Refining a nanobody against a caspase-2-like protein from Haliotis

The starting design is a 118-residue nanobody (VHH) that sets all three of its binding loops, the CDRs, against helices and an adjoining loop of a caspase-2-like protein from Haliotis. Every structure and binding effect described here is computed, not measured.

Target sequence, possibly one domain of the protein: MEAVHRDILRKNHSCLVQAIKHVEEVVDKLVQFEVLTIFMKAEIIEKPRTFFDRVRALLDTLPRRGPQAYTLFCKALEECGEIQAMTLLGLETEYPHGHDDLGGYLCMDSIPLRPRTQFKSGSIPFSLGLCR

Starting binder: QVQLQESGGGLVQPGGSLRLSCAASGSTRYIFEMGWYRQVPGKERELVATITNLGLTNFADSARGRFTISRGNAKNTVYLQMNNLKPEDTAVYYCWSENYRTGTGGTWGQGTQVTVSS

Numbering is sequential along each chain and follows no antibody scheme. In the binder's CDR1, R29 meets target E92 and E94, F32 rests on target Y70 and T71, and E33 hydrogen-bonds to target H5. In CDR2, T52, L54 and L56 cover a hydrophobic patch formed by target V4, I8 and L89, while N53 hydrogen-bonds to the target backbone at L89 and G90. In CDR3, E98 meets target T71, Y100 lies against target C74, E78 and L91, and R101 pairs with target E94.

Each trial makes one binder mutation in the current lead, the best design so far, and is judged against it.

Trial 1. Binder R29 lies against target E92 and forms a salt bridge with target E94. Would R29T hurt the binder's predicted grip?

Result: No, it is predicted to improve it, and R29T is carried forward. T29 touches target E92, T93 and E94, with a hydrogen bond to E94, and binder Y30 gains contact with T93 and E94. The shorter side chain may let CDR1 settle closer to this loop, outweighing the lost salt bridge.

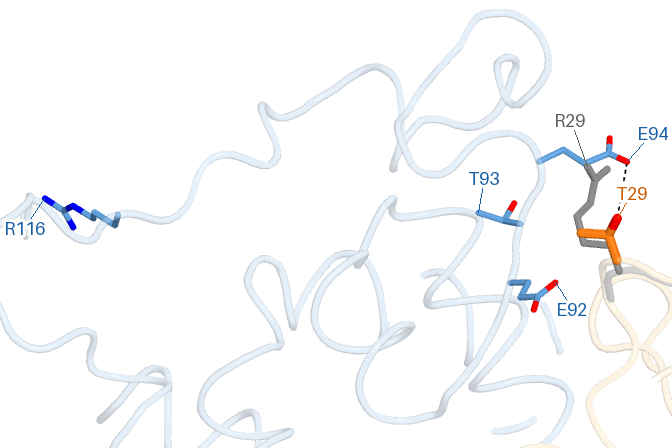
R29T beside target E92, T93, E94 and R116, with the old side chain gray, the new one orange and target residues blue. The close-ups each come from a single predicted structure, whose polar contacts are dashed; some don't hold up in repeat predictions, and the text doesn't count them.

Trial 2. Binder E33 hydrogen-bonds to target H5. What does E33D do to binding?

Result: It severely impairs predicted binding, and E33 stays. The variant cannot be placed reliably on the target. Aspartate keeps the charge but is one carbon shorter, so it may fall short of H5.

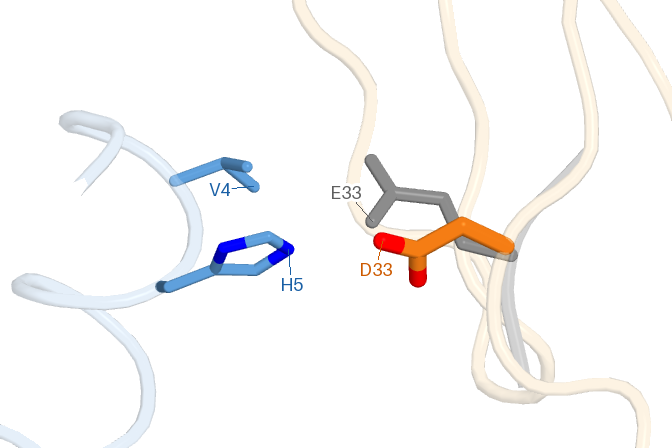
E33D overlaid on the earlier design's pose, with target V4 and H5.

Trial 3. Binder T57, in CDR2, only grazes target V4. Say we introduce T57I: gain, loss, or no real change?

Result: A large predicted loss, so T57 stays. No dependable binding position emerges, and the slight original contact does not explain why.

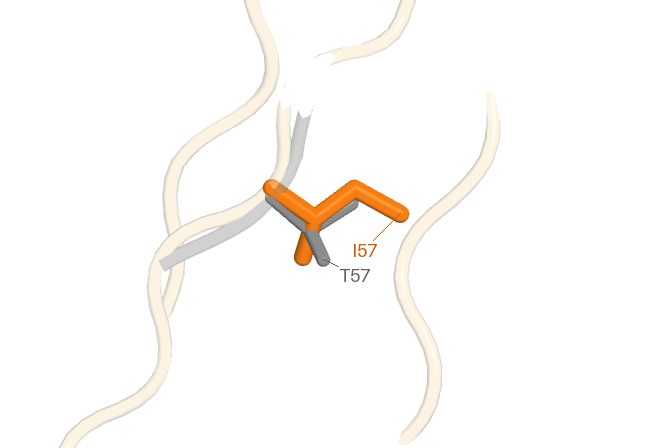
T57I overlaid on the earlier design's pose, with no target residue near enough to draw.

Trial 4. Binder N58, also in CDR2, rests against target V4. Would N58R weaken the binder's hold?

Result: No, the computed hold improves, and N58R joins R29T in the current lead. R58 lies against target E2 and forms a salt bridge with it. A long, positive side chain probably helps by reaching an acidic partner that asparagine leaves unused.

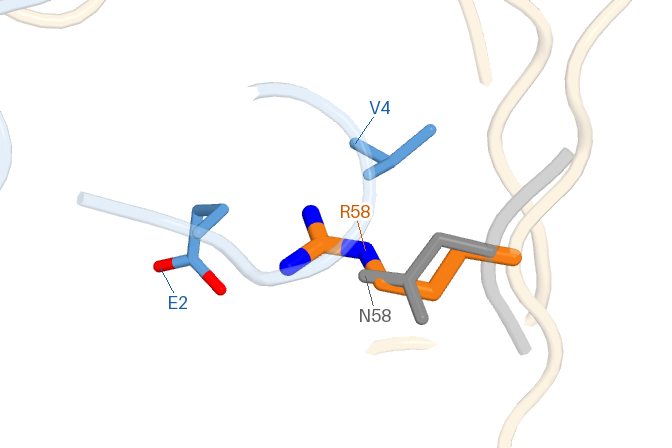
N58R with target E2 and V4.

Trial 5. In the current lead, binder Y100 contacts target C74, E78, M86 and L91 and hydrogen-bonds to the backbone of target E92. How does Y100H affect binding?

Result: Predicted binding falls sharply, and the mutation is dropped. The binder sits differently, and H100 finds no consistent partner. The smaller, more polar ring probably cannot fill this largely hydrophobic site.

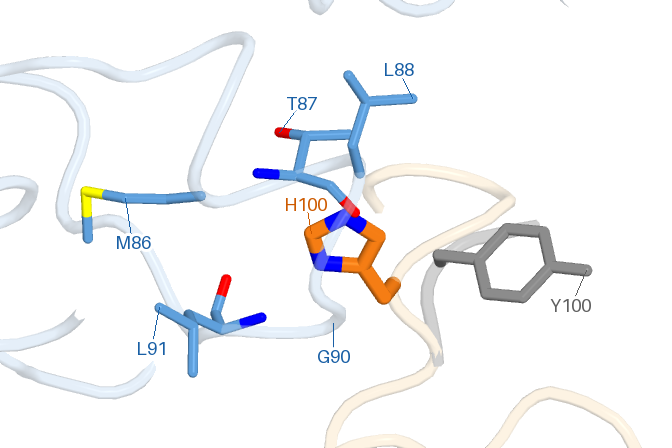
Y100H with the old binder overlaid on the new pose, near target M86, T87, L88, G90 and L91.

Trial 6. Binder Y100 offers the same site an aromatic ring and a hydroxyl group. Does Y100F bring a gain, a loss, or no real change?

Result: A predicted loss, though milder than with histidine, and Y100 stays. F100 keeps the contacts with target C74, E78, M86 and L91 but lacks the hydrogen bond to the E92 backbone. Since only the hydroxyl is removed, that bond likely accounts for the difference.

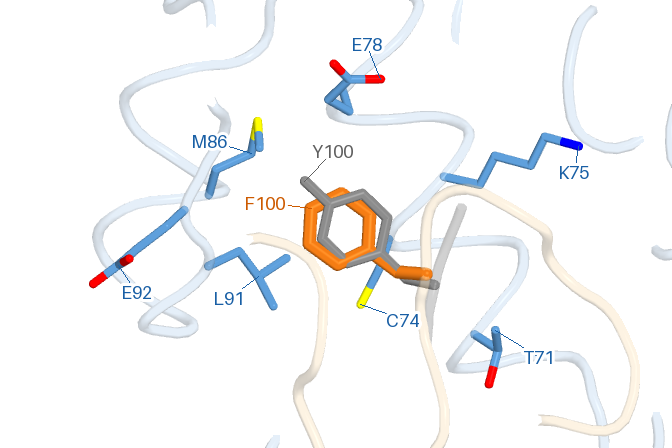
Y100F among target C74, E78, M86, L91 and E92.

Trial 7. Binder L54, in CDR2, nestles against target I8 and L89. Would L54T hurt the binder's grip?

Result: Yes, it is predicted to weaken it greatly, so L54 is kept. The variant has no convincing position on the target. Threonine is shorter and partly polar, and presumably covers these hydrophobic side chains poorly.

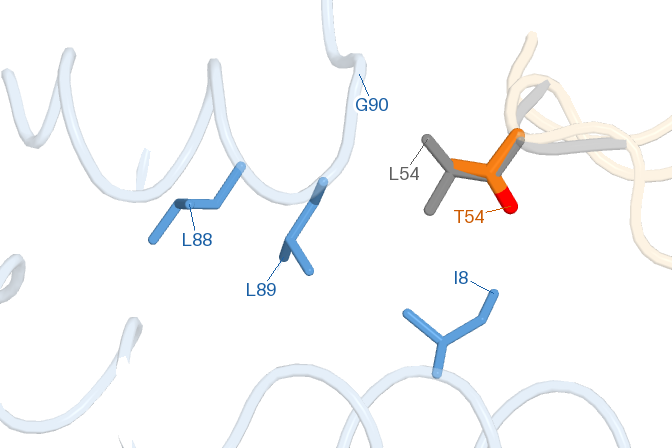
L54T overlaid on the earlier design's pose, with target I8, L88, L89 and G90.

Trial 8. Binder Y100 spans target C74, E78, M86 and L91 and reaches the E92 backbone. What does Y100L do to binding?

Result: It badly impairs modelled binding and is discarded. The binder's placement becomes uncertain. Leucine has neither the flat ring nor the hydroxyl, which suggests that hydrophobicity alone is not enough here.

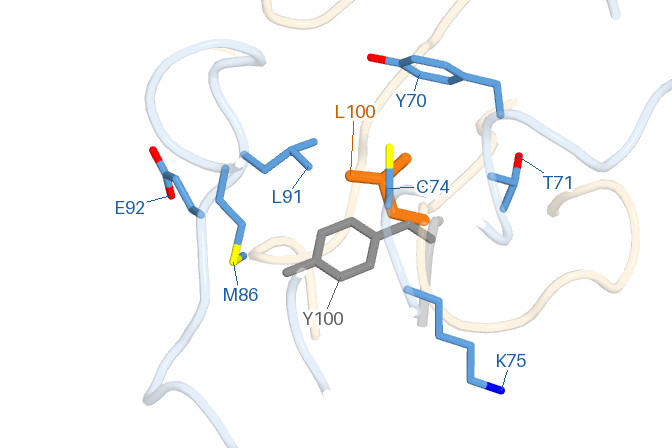
Y100L overlaid on the earlier design's pose, near target C74, M86, L91 and E92.

Trial 9. Binder E33 has target H5 as its hydrogen-bond partner. Say we make E33T: gain, loss, or no real change?

Result: A large computed loss, leaving the current lead unchanged. As with aspartate, no trustworthy complex emerges. Both replacements are shorter than glutamate, so reach is a plausible shared problem, and threonine also gives up the charge.

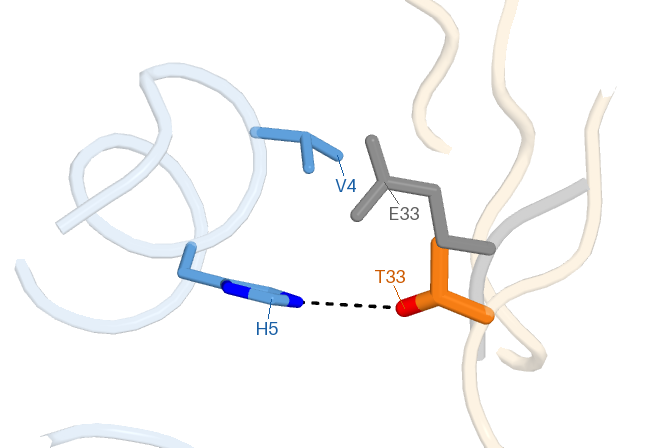
E33T with target V4 and H5.

Trial 10. Binder R58 forms a salt bridge with target E2. Would R58E loosen the binder's hold?

Result: Yes, predicted binding is far weaker, and R58 stays. The variant finds no clear position. Reversing the charge removes the salt bridge and probably repels E2, consistent with arginine faring better than neutral asparagine.

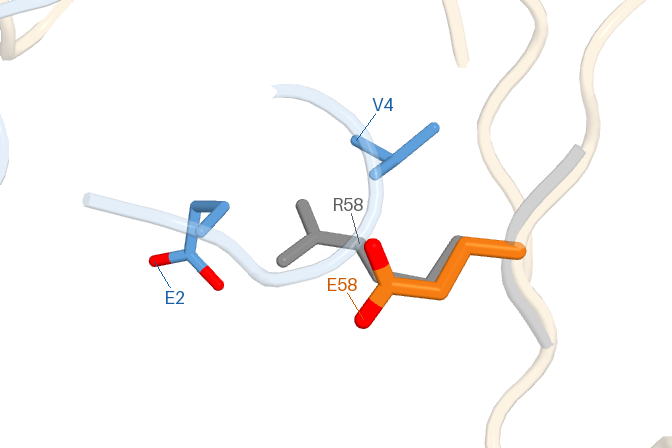
R58E overlaid on the earlier design's pose, with target E2 and V4.

Trial 11. Binder F32, in CDR1, leans on Y70 and T71 in a target helix. What effect does F32T have on binding?

Result: It strongly impairs predicted binding and is not kept. T32 merely brushes target L91, and binder T29 and Y30 both lose touch with target T93. The large ring probably both covers the helix and helps position the rest of CDR1.

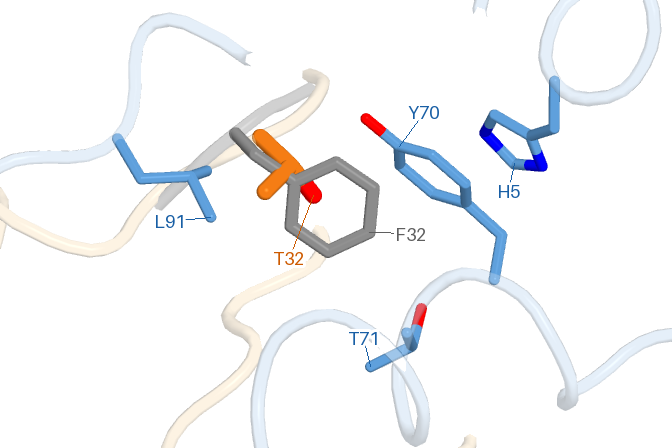
F32T with target H5, Y70, T71 and L91.

Trial 12. Binder T29 lies along target E92, T93 and E94. With T29S, should we expect a gain, a loss, or no real change?

Result: A large predicted loss, so T29 remains. S29 touches only target E92, and binder Y30 loses target T93. Binder R101 gains a salt bridge to target E94, which does not compensate. Threonine's methyl group seems to provide a close fit, so its advantage over arginine is probably more than small size.

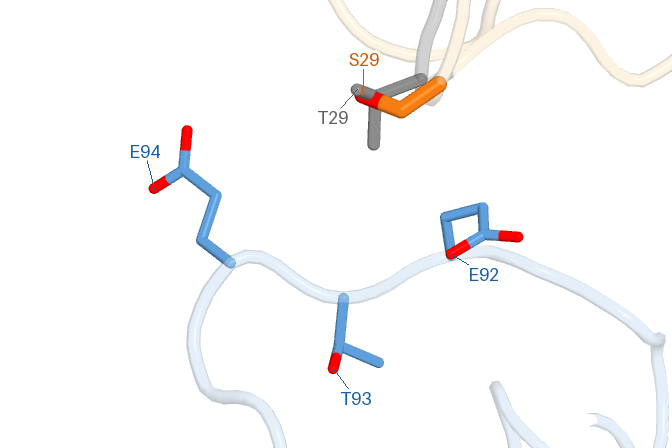
T29S with target E92, T93 and E94.

Trial 13. Binder F32 sets its ring against target Y70 and T71. Would F32L hurt the binder's grip?

Result: Yes, the modelled grip weakens, though less than with threonine, and F32 stays. L32 still meets target Y70 and T71 and adds C74, while binder R101 gains contact with target E78. Yet binder T29 and Y30 again lose target T93. Leucine may replace some of the ring's bulk without holding CDR1 in the same way.

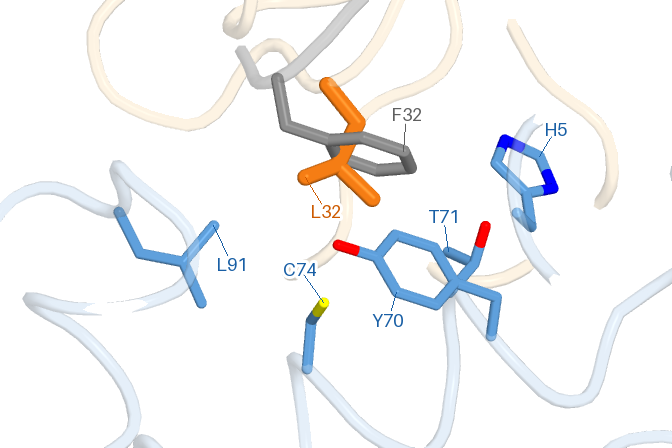
F32L with target H5, Y70, T71, C74 and L91.

Trial 14. Binder N99, in CDR3, makes only glancing contact with target T71. What does N99K do to binding?

Result: It greatly reduces predicted binding, and N99 is retained. The variant cannot be positioned with confidence. The contacts do not explain this, though N99 may help shape the loop that presents binder Y100.

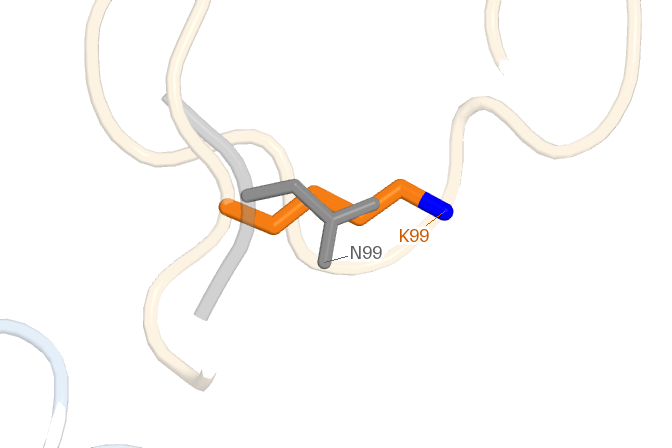
N99K overlaid on the earlier design's pose, with no target residue near enough to draw.

Trial 15. Binder Y100 sits among target C74, E78, M86 and L91, hydrogen-bonded to the E92 backbone. Say we introduce Y100M: gain, loss, or no real change?

Result: A large predicted loss, and the current lead stands. No reliable bound arrangement appears. Like leucine, flexible methionine lacks both ring and hydroxyl, supporting the inference that this site favors a large aromatic side chain.

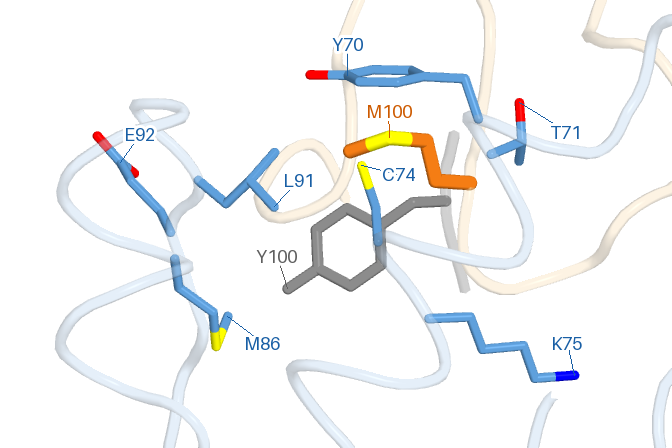
Y100M overlaid on the earlier design's pose, near target C74, M86, L91 and E92.

Trial 16. Binder L56, in CDR2, presses against target V4 and I8. Would L56G weaken the binder's hold?

Result: No, predicted binding improves, and L56G enters the current lead. G56 only skims target V4, so its own contacts do not explain the gain. Glycine may relieve crowding or allow a backbone turn that seats its neighbors better.

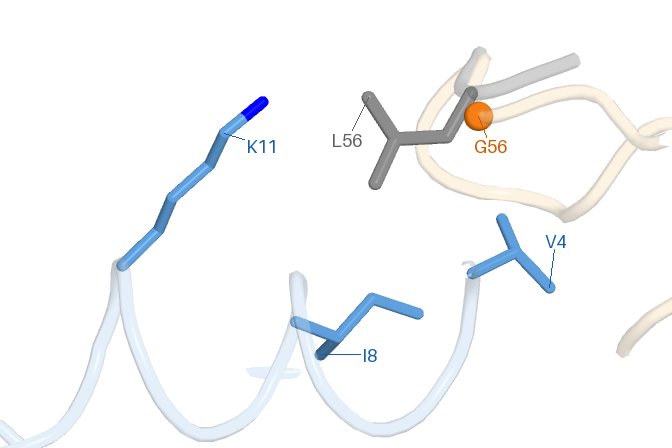
L56G with target V4, I8 and K11.

The best design overall carries R29T, N58R and L56G. It is predicted to bind far better than the starting design, and its interface is modelled with confidence.

Final binder: QVQLQESGGGLVQPGGSLRLSCAASGSTTYIFEMGWYRQVPGKERELVATITNLGGTRFADSARGRFTISRGNAKNTVYLQMNNLKPEDTAVYYCWSENYRTGTGGTWGQGTQVTVSS

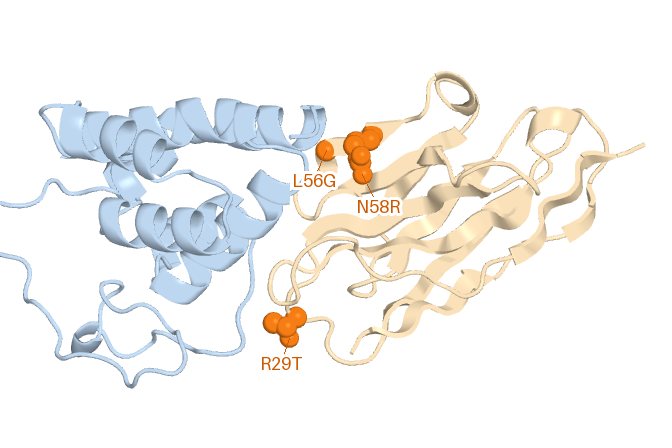
The whole final complex, with the target pale blue, the binder pale orange and the changes R29T, N58R and L56G as orange spheres.

For this target, the predictions favor hydrophobic and aromatic contacts supported by well-placed polar groups. Binder position 100 does best with tyrosine, which in the final complex lies against target C74, K75, E78 and L91 and hydrogen-bonds to the E92 backbone. Position 32 favors phenylalanine against target Y70 and T71, position 54 leucine against target I8 and L89, and position 33 a glutamate that reaches target H5. Near the target's acidic residues, the predictions favor threonine at binder position 29, along E92 to E94, and arginine at 58, facing E2. Glycine outperforms leucine at 56, so not every hydrophobic contact is worth keeping.

Other modelled contacts are untested by mutation. They include binder Y30 with target T93 and E94, binder T52 with target V4 and I8, and binder N53 with the target backbone, as well as salt bridges from binder R101 to target E78 and from the binder's framework K75 to target E92.

The predictions argue against the smaller side chains tried at binder positions 32, 33, 54 and 100, against serine at 29, and against a negative charge at 58. They also disfavor T57I and N99K, a reminder that a residue with little target contact is not necessarily free to change.